# Varying a minibinder against a Deinococcus universal stress protein

The binder covers a hydrophobic pocket built from strands and helices, together with the loops around it, some rich in acids and histidines, another in glycine. This surface belongs to a nucleotide-binding universal stress UspA family protein from Deinococcus. All structures and binding effects here are computed predictions, not laboratory measurements.

Target sequence: MFRHLLVPVDHHPACHPAAHHAYDLTRALGGRVTLLHILERDTPPERTSADRHLETLAAGARRPPARVVLPVRDHDVQGAIAHYARKHAADLIVLGISGAGGLTDDALGKFAVNLARLSALPVHLTGSRPPSEAVPSRWVQVLGDRHRAAHPGVDGARSEP

Starting binder, 63 residues: MSKSWLVAIAKAAVEDEALKHIGLSDEELKQVVIKLMKEANFAKFPEKLVVKIAEEVVKLLRQ

Co-folded model of the target and the binder:
Amino acid sequence: MFRHLLVPVDHHPACHPAAHHAYDLTRALGGRVTLLHILERDTPPERTSADRHLETLAAGARRPPARVVLPVRDHDVQGAIAHYARKHAADLIVLGISGAGGLTDDALGKFAVNLARLSALPVHLTGSRPPSEAVPSRWVQVLGDRHRAAHPGVDGARSEP
Amino acid sequence: MSKSWLVAIAKAAVEDEALKHIGLSDEELKQVVIKLMKEANFAKFPEKLVVKIAEEVVKLLRQ
Repeated sequence: MFRHLLVPVDHHPACHPAAHHAYDLTRALGGRVTLLHILERDTPPERTSADRHLETLAAGARRPPARVVLPVRDHDVQGAIAHYARKHAADLIVLGISGAGGLTDDALGKFAVNLARLSALPVHLTGSRPPSEAVPSRWVQVLGDRHRAAHPGVDGARSEP
Repeated sequence: MSKSWLVAIAKAAVEDEALKHIGLSDEELKQVVIKLMKEANFAKFPEKLVVKIAEEVVKLLRQ
């Protein structure tokens, strides 16, 4: 059950579809969103820039998401995200596809697997498709079907595609 | 995409195989990482960027 969605972001435009996908998911299923801006250099100008970017991304949401700036050291993005997720009781991580093309999609998949292992959370990868197409009906049906073991079709549903 | 994201994604793509070579010098390990990154479809990026990312990946593997 997804009550708290994390959306890791940076200044790259590919994070916009991921944020909006998370807003669509919480509108359909309930829950809240945290936008987690990864910050490479923790300086006042970079922090101000991250805050403004988060404000722009948050403006797209009907219910205000939490906005968090998360500095990372030594490029340890997955460790920083996993630590934040565990500390703040997140239950889903939503990652966007970069605009870098097919390479980023494949490598992002391996990053997502590592992040899922470190955080012990499911990781949802959003594609370049419209947000309404990024929530497979089978995904929602697994979590929402309440057809568990009390009847033949109630138990055994998986939460991943 | 920021440099930290590219480094993290590249590391995730190559680390399992690259760690088998951890006993090599930094330059030799860097060349292994570059090769693995190109096999993981990073060949689409400019060579200079691939080399920079590989240097940071080697630093992370040595931690």

The binder's first helix makes most of the contact. Its W5 sits among target P8, D10, I38, V77, I81, L95 and F111, while its S4 hydrogen-bonds to target E40 and H75. The binder loop after helix 2 meets target L103, and helix 3 reaches target D74 and H75. Each trial modifies the best design so far, called the baseline, and every swap is in the binder.

## Trial 1: K3T

Binder K3, at the start of helix 1, rests against target H75 and hydrogen-bonds through its backbone to target E40. In the K3T variant, predicted recognition of the target is about equal to the baseline's. Threonine keeps the backbone bond and gives up the H75 contact, so the lysine side chain probably contributes little. The baseline keeps K3.

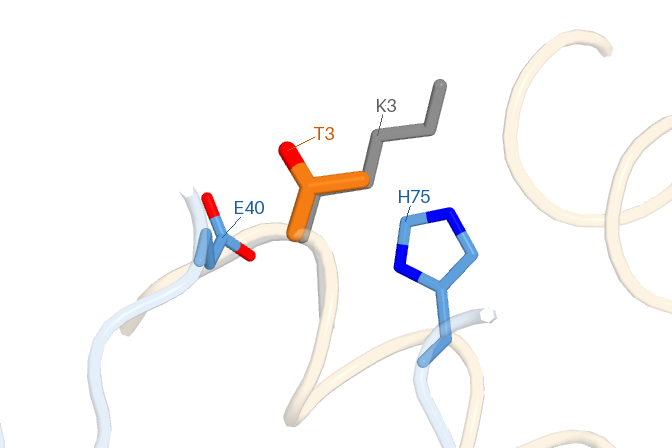
K3T beside target E40 and H75, with the old side chain gray, the new one orange and target residues blue. Only one of the repeated predictions is pictured each time, with dashes for its possible hydrogen bonds; some don't hold up in repeat predictions, and the text doesn't count them.

## Trial 2: N41S

Binder N41 lies in the loop after helix 2 and makes no consistent contact with the target. Modelling N41S suggests better binding. Serine sits against target T104 and hydrogen-bonds to it, perhaps because the shorter side chain fits more easily beside the target's loop. This variant becomes the baseline.

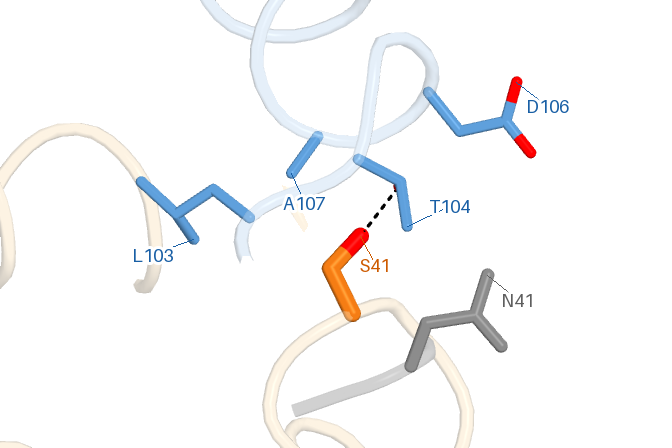
N41S near target L103, T104, D106 and A107.

## Trial 3: S41G and E56L

These swaps remove the serine bonded to target T104 and replace the helix 3 glutamate lying against target H75. The variant is predicted to bind far more strongly than the baseline.

Glycine only grazes target G101 through T104, but binder A40 gains a backbone-to-backbone hydrogen bond with T104. L56 still meets target H75, though binder M1, K3 and I9 lose some packing. Glycine may let the main chains approach, and leucine may suit the histidine ring, but their contributions cannot be separated. Both are carried forward.

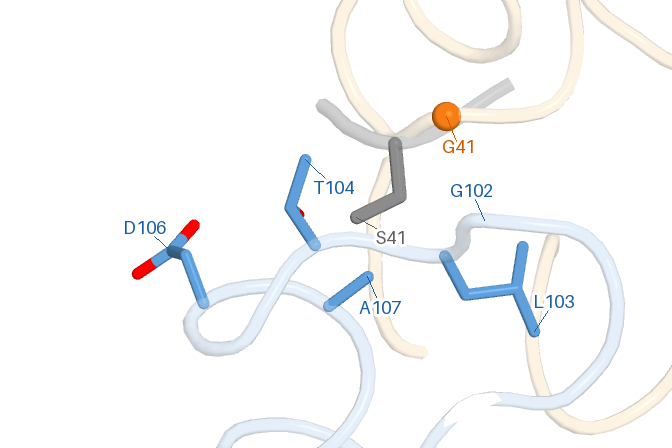
S41G with target G102, L103, T104, D106 and A107.

## Trial 4: I9W and A40K

Binder I9, in helix 1, touches target L103 and F111, while A40, in helix 2, makes the main-chain bond to target T104. Together, I9W and A40K greatly decrease predicted affinity.

Tryptophan reaches further, to target G99, A107 and L108, and lysine forms a salt bridge with target D106. However, the T104 bond disappears, as does the backbone bond from binder S2 to target D10. The added bulk may unseat the binder, with either swap responsible. Neither is kept.

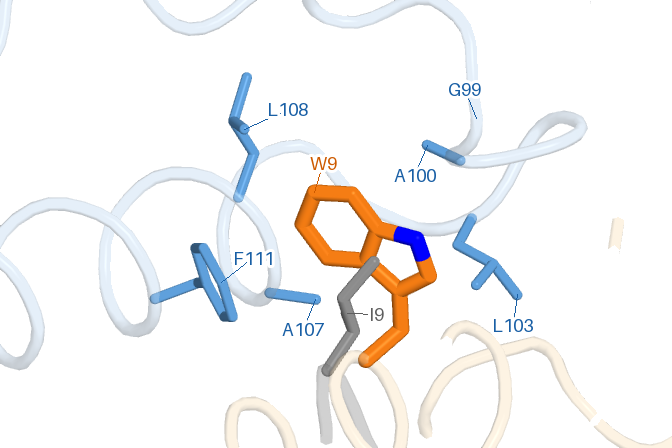
I9W among target G99, A100, L103, A107, L108 and F111.

## Trial 5: S4V and K44I

Binder S4 hydrogen-bonds to target E40 and H75, whereas K44, in the loop after helix 2, only brushes target G101. The S4V and K44I variant is expected to bind much less strongly. Valine contacts target E40, V72, H75 and V77 without the serine's hydrogen bonds, and isoleucine settles against G101. Losing the hydroxyl is a plausible cause, although K44I may contribute. The baseline stands.

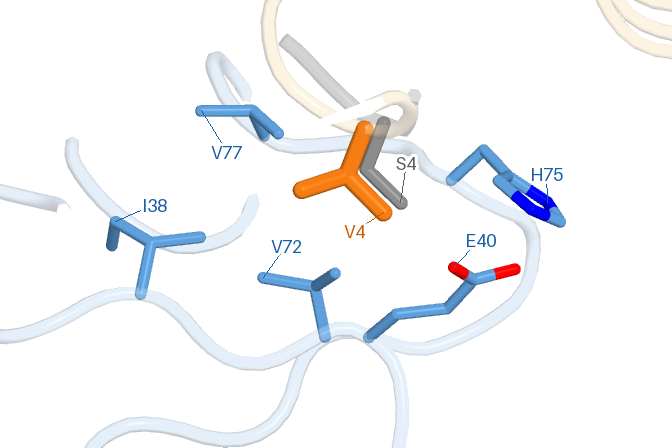
S4V with target I38, E40, V72, H75 and V77.

## Trial 6: G41T

Binder G41 skims the target loop from G101 to T104. In the G41T variant, computed recognition is far poorer than in the baseline. Threonine presses on target T104 and A107, but binder A40 loses its bond to the T104 backbone, and binder W5 loses touch with target L95. A branched side chain probably holds the main chains apart, costing more than its contacts return. Glycine stays.

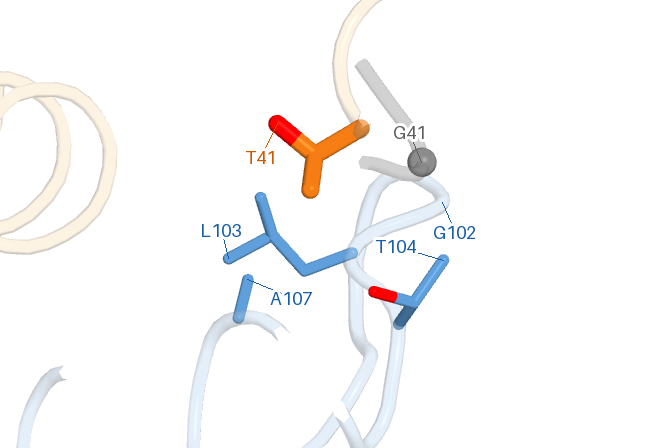
G41T beside target G102, L103, T104 and A107.

## Trial 7: A8Q and A12N

These alanines lie a turn apart on helix 1, A8 against target V77 and F111, and A12 against F111. Modelling the pair of swaps suggests better binding.

Glutamine hydrogen-bonds to target D76 and the backbone of V77 and Q78. Asparagine bonds to target Q78 and lies against K110, F111 and N114. The amides appear to reach polar groups that alanine cannot, while preserving contact with F111. Both enter the baseline.

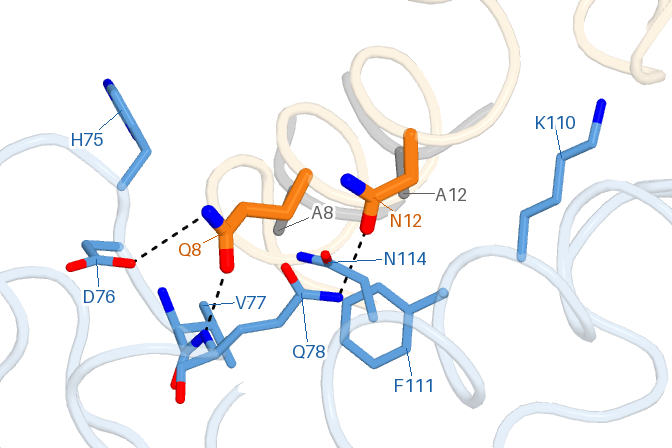
A8Q and A12N with target H75 through Q78, K110, F111 and N114.

## Trial 8: S4F and K44I

Binder S4 still bonds to target E40 and H75, and K44 remains at the fringe of target G101. With S4F and K44I, the binder is predicted to bind far less strongly than the baseline.

Phenylalanine covers target E40, V72, H75 and V77, and isoleucine meets target G102. The serine's hydrogen bonds vanish, along with that from binder Q8 to target D76. Packing again seems a poor substitute for the hydroxyl, but K44I accompanies both this swap and S4V, so the cause stays uncertain. The pair is dropped.

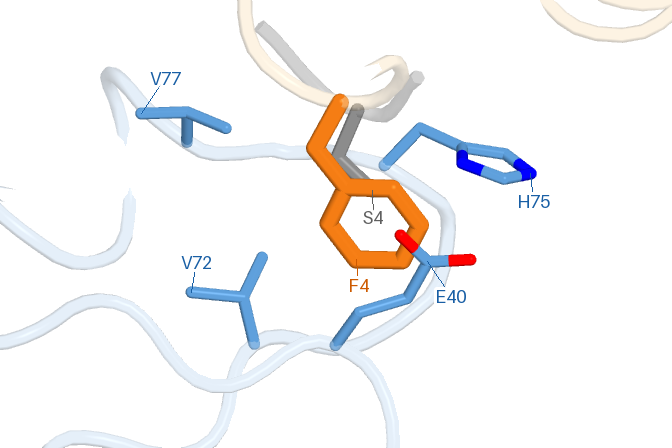
S4F against target E40, V72, H75 and V77.

## Trial 9: A40R and K44L

Binder A40 holds target T104 through its backbone, and K44 hardly reaches target G101. Changing them to arginine and leucine sharply lowers computed affinity. The variant cannot be placed reliably on the target, so no contacts explain the loss. As with A40K, a long basic residue may fit badly here, but neither is tested alone. The baseline is unchanged.

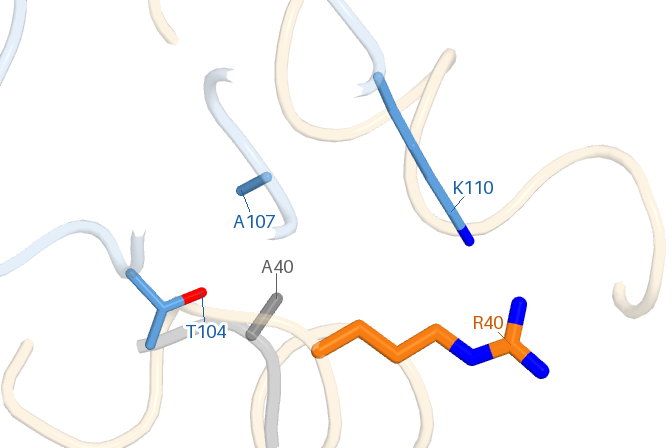
A40R near target T104, A107 and K110.

## Trial 10: M1R and Q8S

The binder's N-terminal M1 lies on target H12, I97 and A100, and Q8 bonds to target D76 through Q78. The M1R and Q8S variant is expected to bind much more weakly.

Arginine forms a salt bridge with target D10 and bonds to the G96 backbone, but leaves I97 and A100. Serine retains only packing against target V77. The new charge pair apparently cannot offset the lost packing and hydrogen bonds. Neither swap is retained.

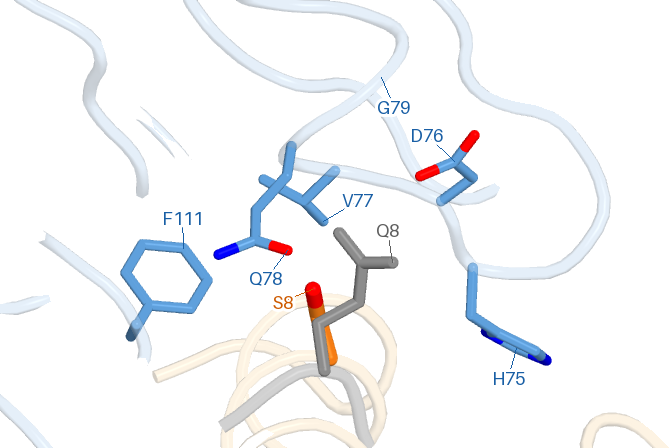
Q8S with target H75 through G79 and F111.

## Trial 11: E39K

Binder E39, in helix 2, makes only glancing contact with target T104. In the E39K variant, predicted recognition roughly matches the baseline's. Lysine is just as peripheral, which probably explains why reversing the charge matters so little. E39 remains.

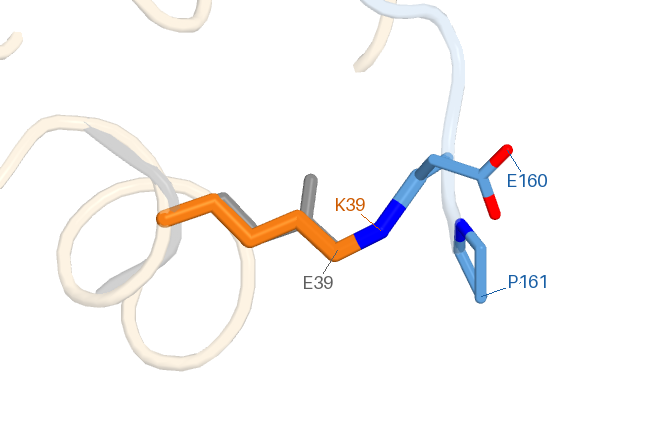
E39K with target E160 and P161.

## Trial 12: Q8S and N12K

Binder Q8 bonds to target D76 through Q78, while N12 bonds to Q78 and touches target K110, F111 and N114. Modelling Q8S with N12K suggests far poorer binding. Serine again touches only target V77. Lysine gains a hydrogen bond to N114 but abandons Q78 and F111. Dismantling the network around Q78 is the likely cost, and the baseline keeps both amides.

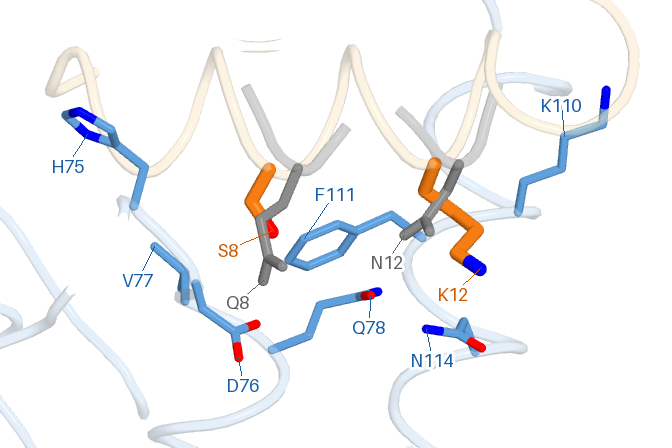
Q8S and N12K beside target H75 through Q78, K110, F111 and N114.

## Trial 13: S4T and G41H

Binder S4 bonds to target E40 and H75, and G41 lies lightly along target G101 through T104. The S4T and G41H variant is computed to bind far less strongly than the baseline. No dependable bound arrangement emerges, so contacts offer no explanation. Histidine may crowd the loop, or threonine's extra methyl may misalign the hydroxyl at position 4. Both are set aside.

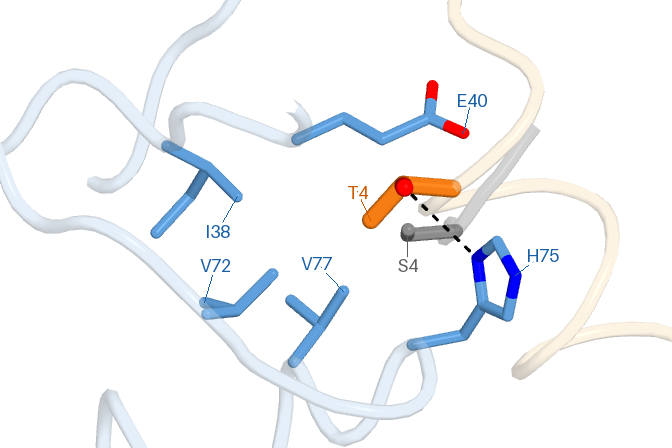
S4T near target I38, E40, V72, H75 and V77.

## Trial 14: N12E and L56H

Binder N12 hydrogen-bonds to target Q78, and L56 leans on target H75. Together, N12E and L56H greatly reduce predicted affinity. Glutamate keeps the asparagine's packing but bonds to target N114 instead of Q78, and histidine still meets H75. The lost Q78 bond or the more polar residue at 56 could be responsible, though these modest contact changes hardly explain so large a drop. The baseline holds.

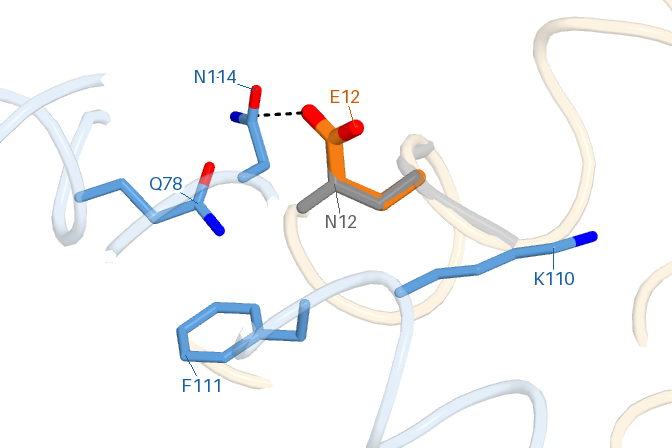
N12E among target Q78, K110, F111 and N114.

## Trial 15: Q8S

Binder Q8, which spans target H75 through Q78 and F111, now changes alone. The Q8S variant is expected to bind less strongly. Serine reaches only target V77, and binder N12 loses its packing against target K110 and F111, so glutamine's length seems to matter. The drop is smaller than in trials 10 and 12, suggesting that M1R and N12K add costs of their own. Q8 is kept.

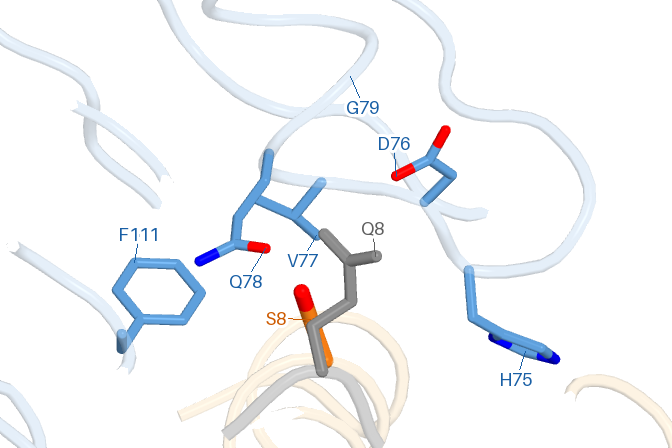
Q8S beside target H75 through G79 and F111.

## Trial 16: F42R

Binder F42, in the loop after helix 2, rests on target L103. In the F42R variant, modelled recognition is far poorer than in the baseline. Its position on the target is too uncertain to read contacts from, but a charged side chain would plausibly be a poor partner for that leucine. Phenylalanine stays.

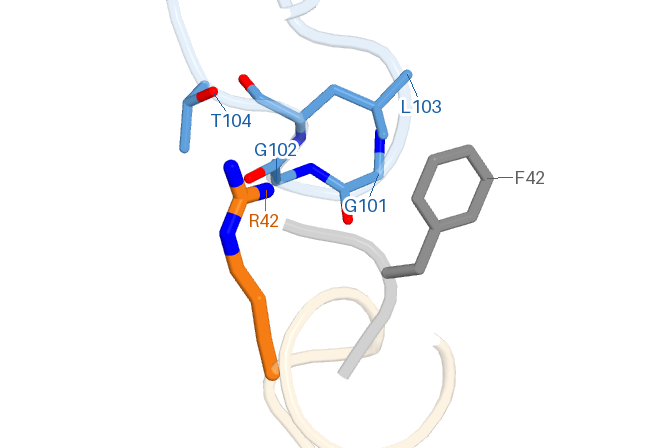
F42R, laid onto the baseline's pose, with target G101, G102, L103 and T104.

## Trial 17: K3N and L56M

Binder K3 now only grazes target E40 and H75, while L56 sits against H75. Modelling K3N with L56M suggests poorer binding. Asparagine makes a backbone hydrogen bond to E40 and methionine keeps the H75 contact, so the contacts do not explain the decline. Since K3T is tolerated, suspicion falls tentatively on the more flexible methionine. Neither swap is adopted.

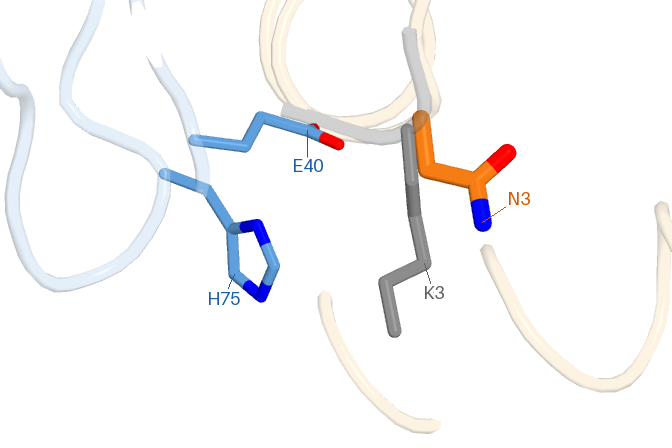
K3N beside target E40 and H75.

## The final design

The best design overall is the trial 7 variant, which differs from the start by A8Q, A12N, N41G and E56L. It is predicted to bind far better than the starting binder, with a confidently modelled interface.

Final sequence: MSKSWLVQIAKNAVEDEALKHIGLSDEELKQVVIKLMKEAGFAKFPEKLVVKIAELVVKLLRQ

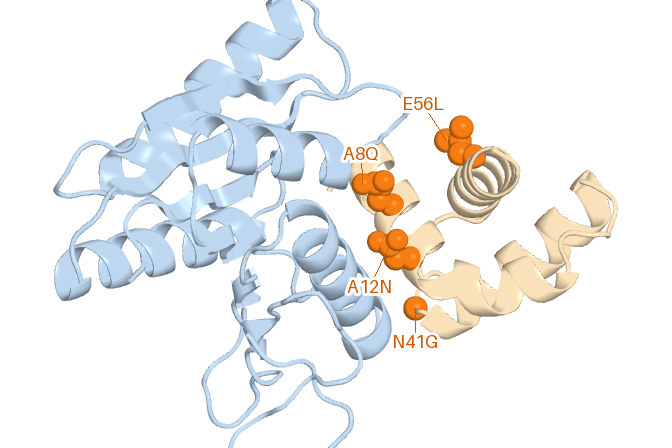
The whole final complex, with the target pale blue, the binder pale orange and side chains that differ from the start as orange spheres.

## What this target wants from a binder

The predictions favor a first helix that combines hydrophobic packing with well-placed hydrogen bonds. Binder W5, never varied, fills the pocket, with M1 and I9 covering nearby nonpolar surface. Around them, the preferred residues are a small hydroxyl at 4 for target E40 and H75, glutamine at 8 for target D76 through Q78, and asparagine at 12 for target Q78.

At the target's glycine-rich loop, the predictions favor close backbone approach, with binder A40 and G41 beside target T104 and the aromatic F42 on target L103. Leucine is the preferred residue at binder position 56, against target H75. Positions 3 and 39 each tolerate a swap.

Single swaps argue against adding a branched side chain at 41, shortening Q8 or putting arginine at 42. Paired swaps argue, less certainly, against hydrophobic residues at 4 or 44, extra bulk at 9 or 40, and charged side chains at 1 or 12. Throughout, added packing or a new salt bridge tends not to improve predicted binding when it displaces existing hydrogen bonds.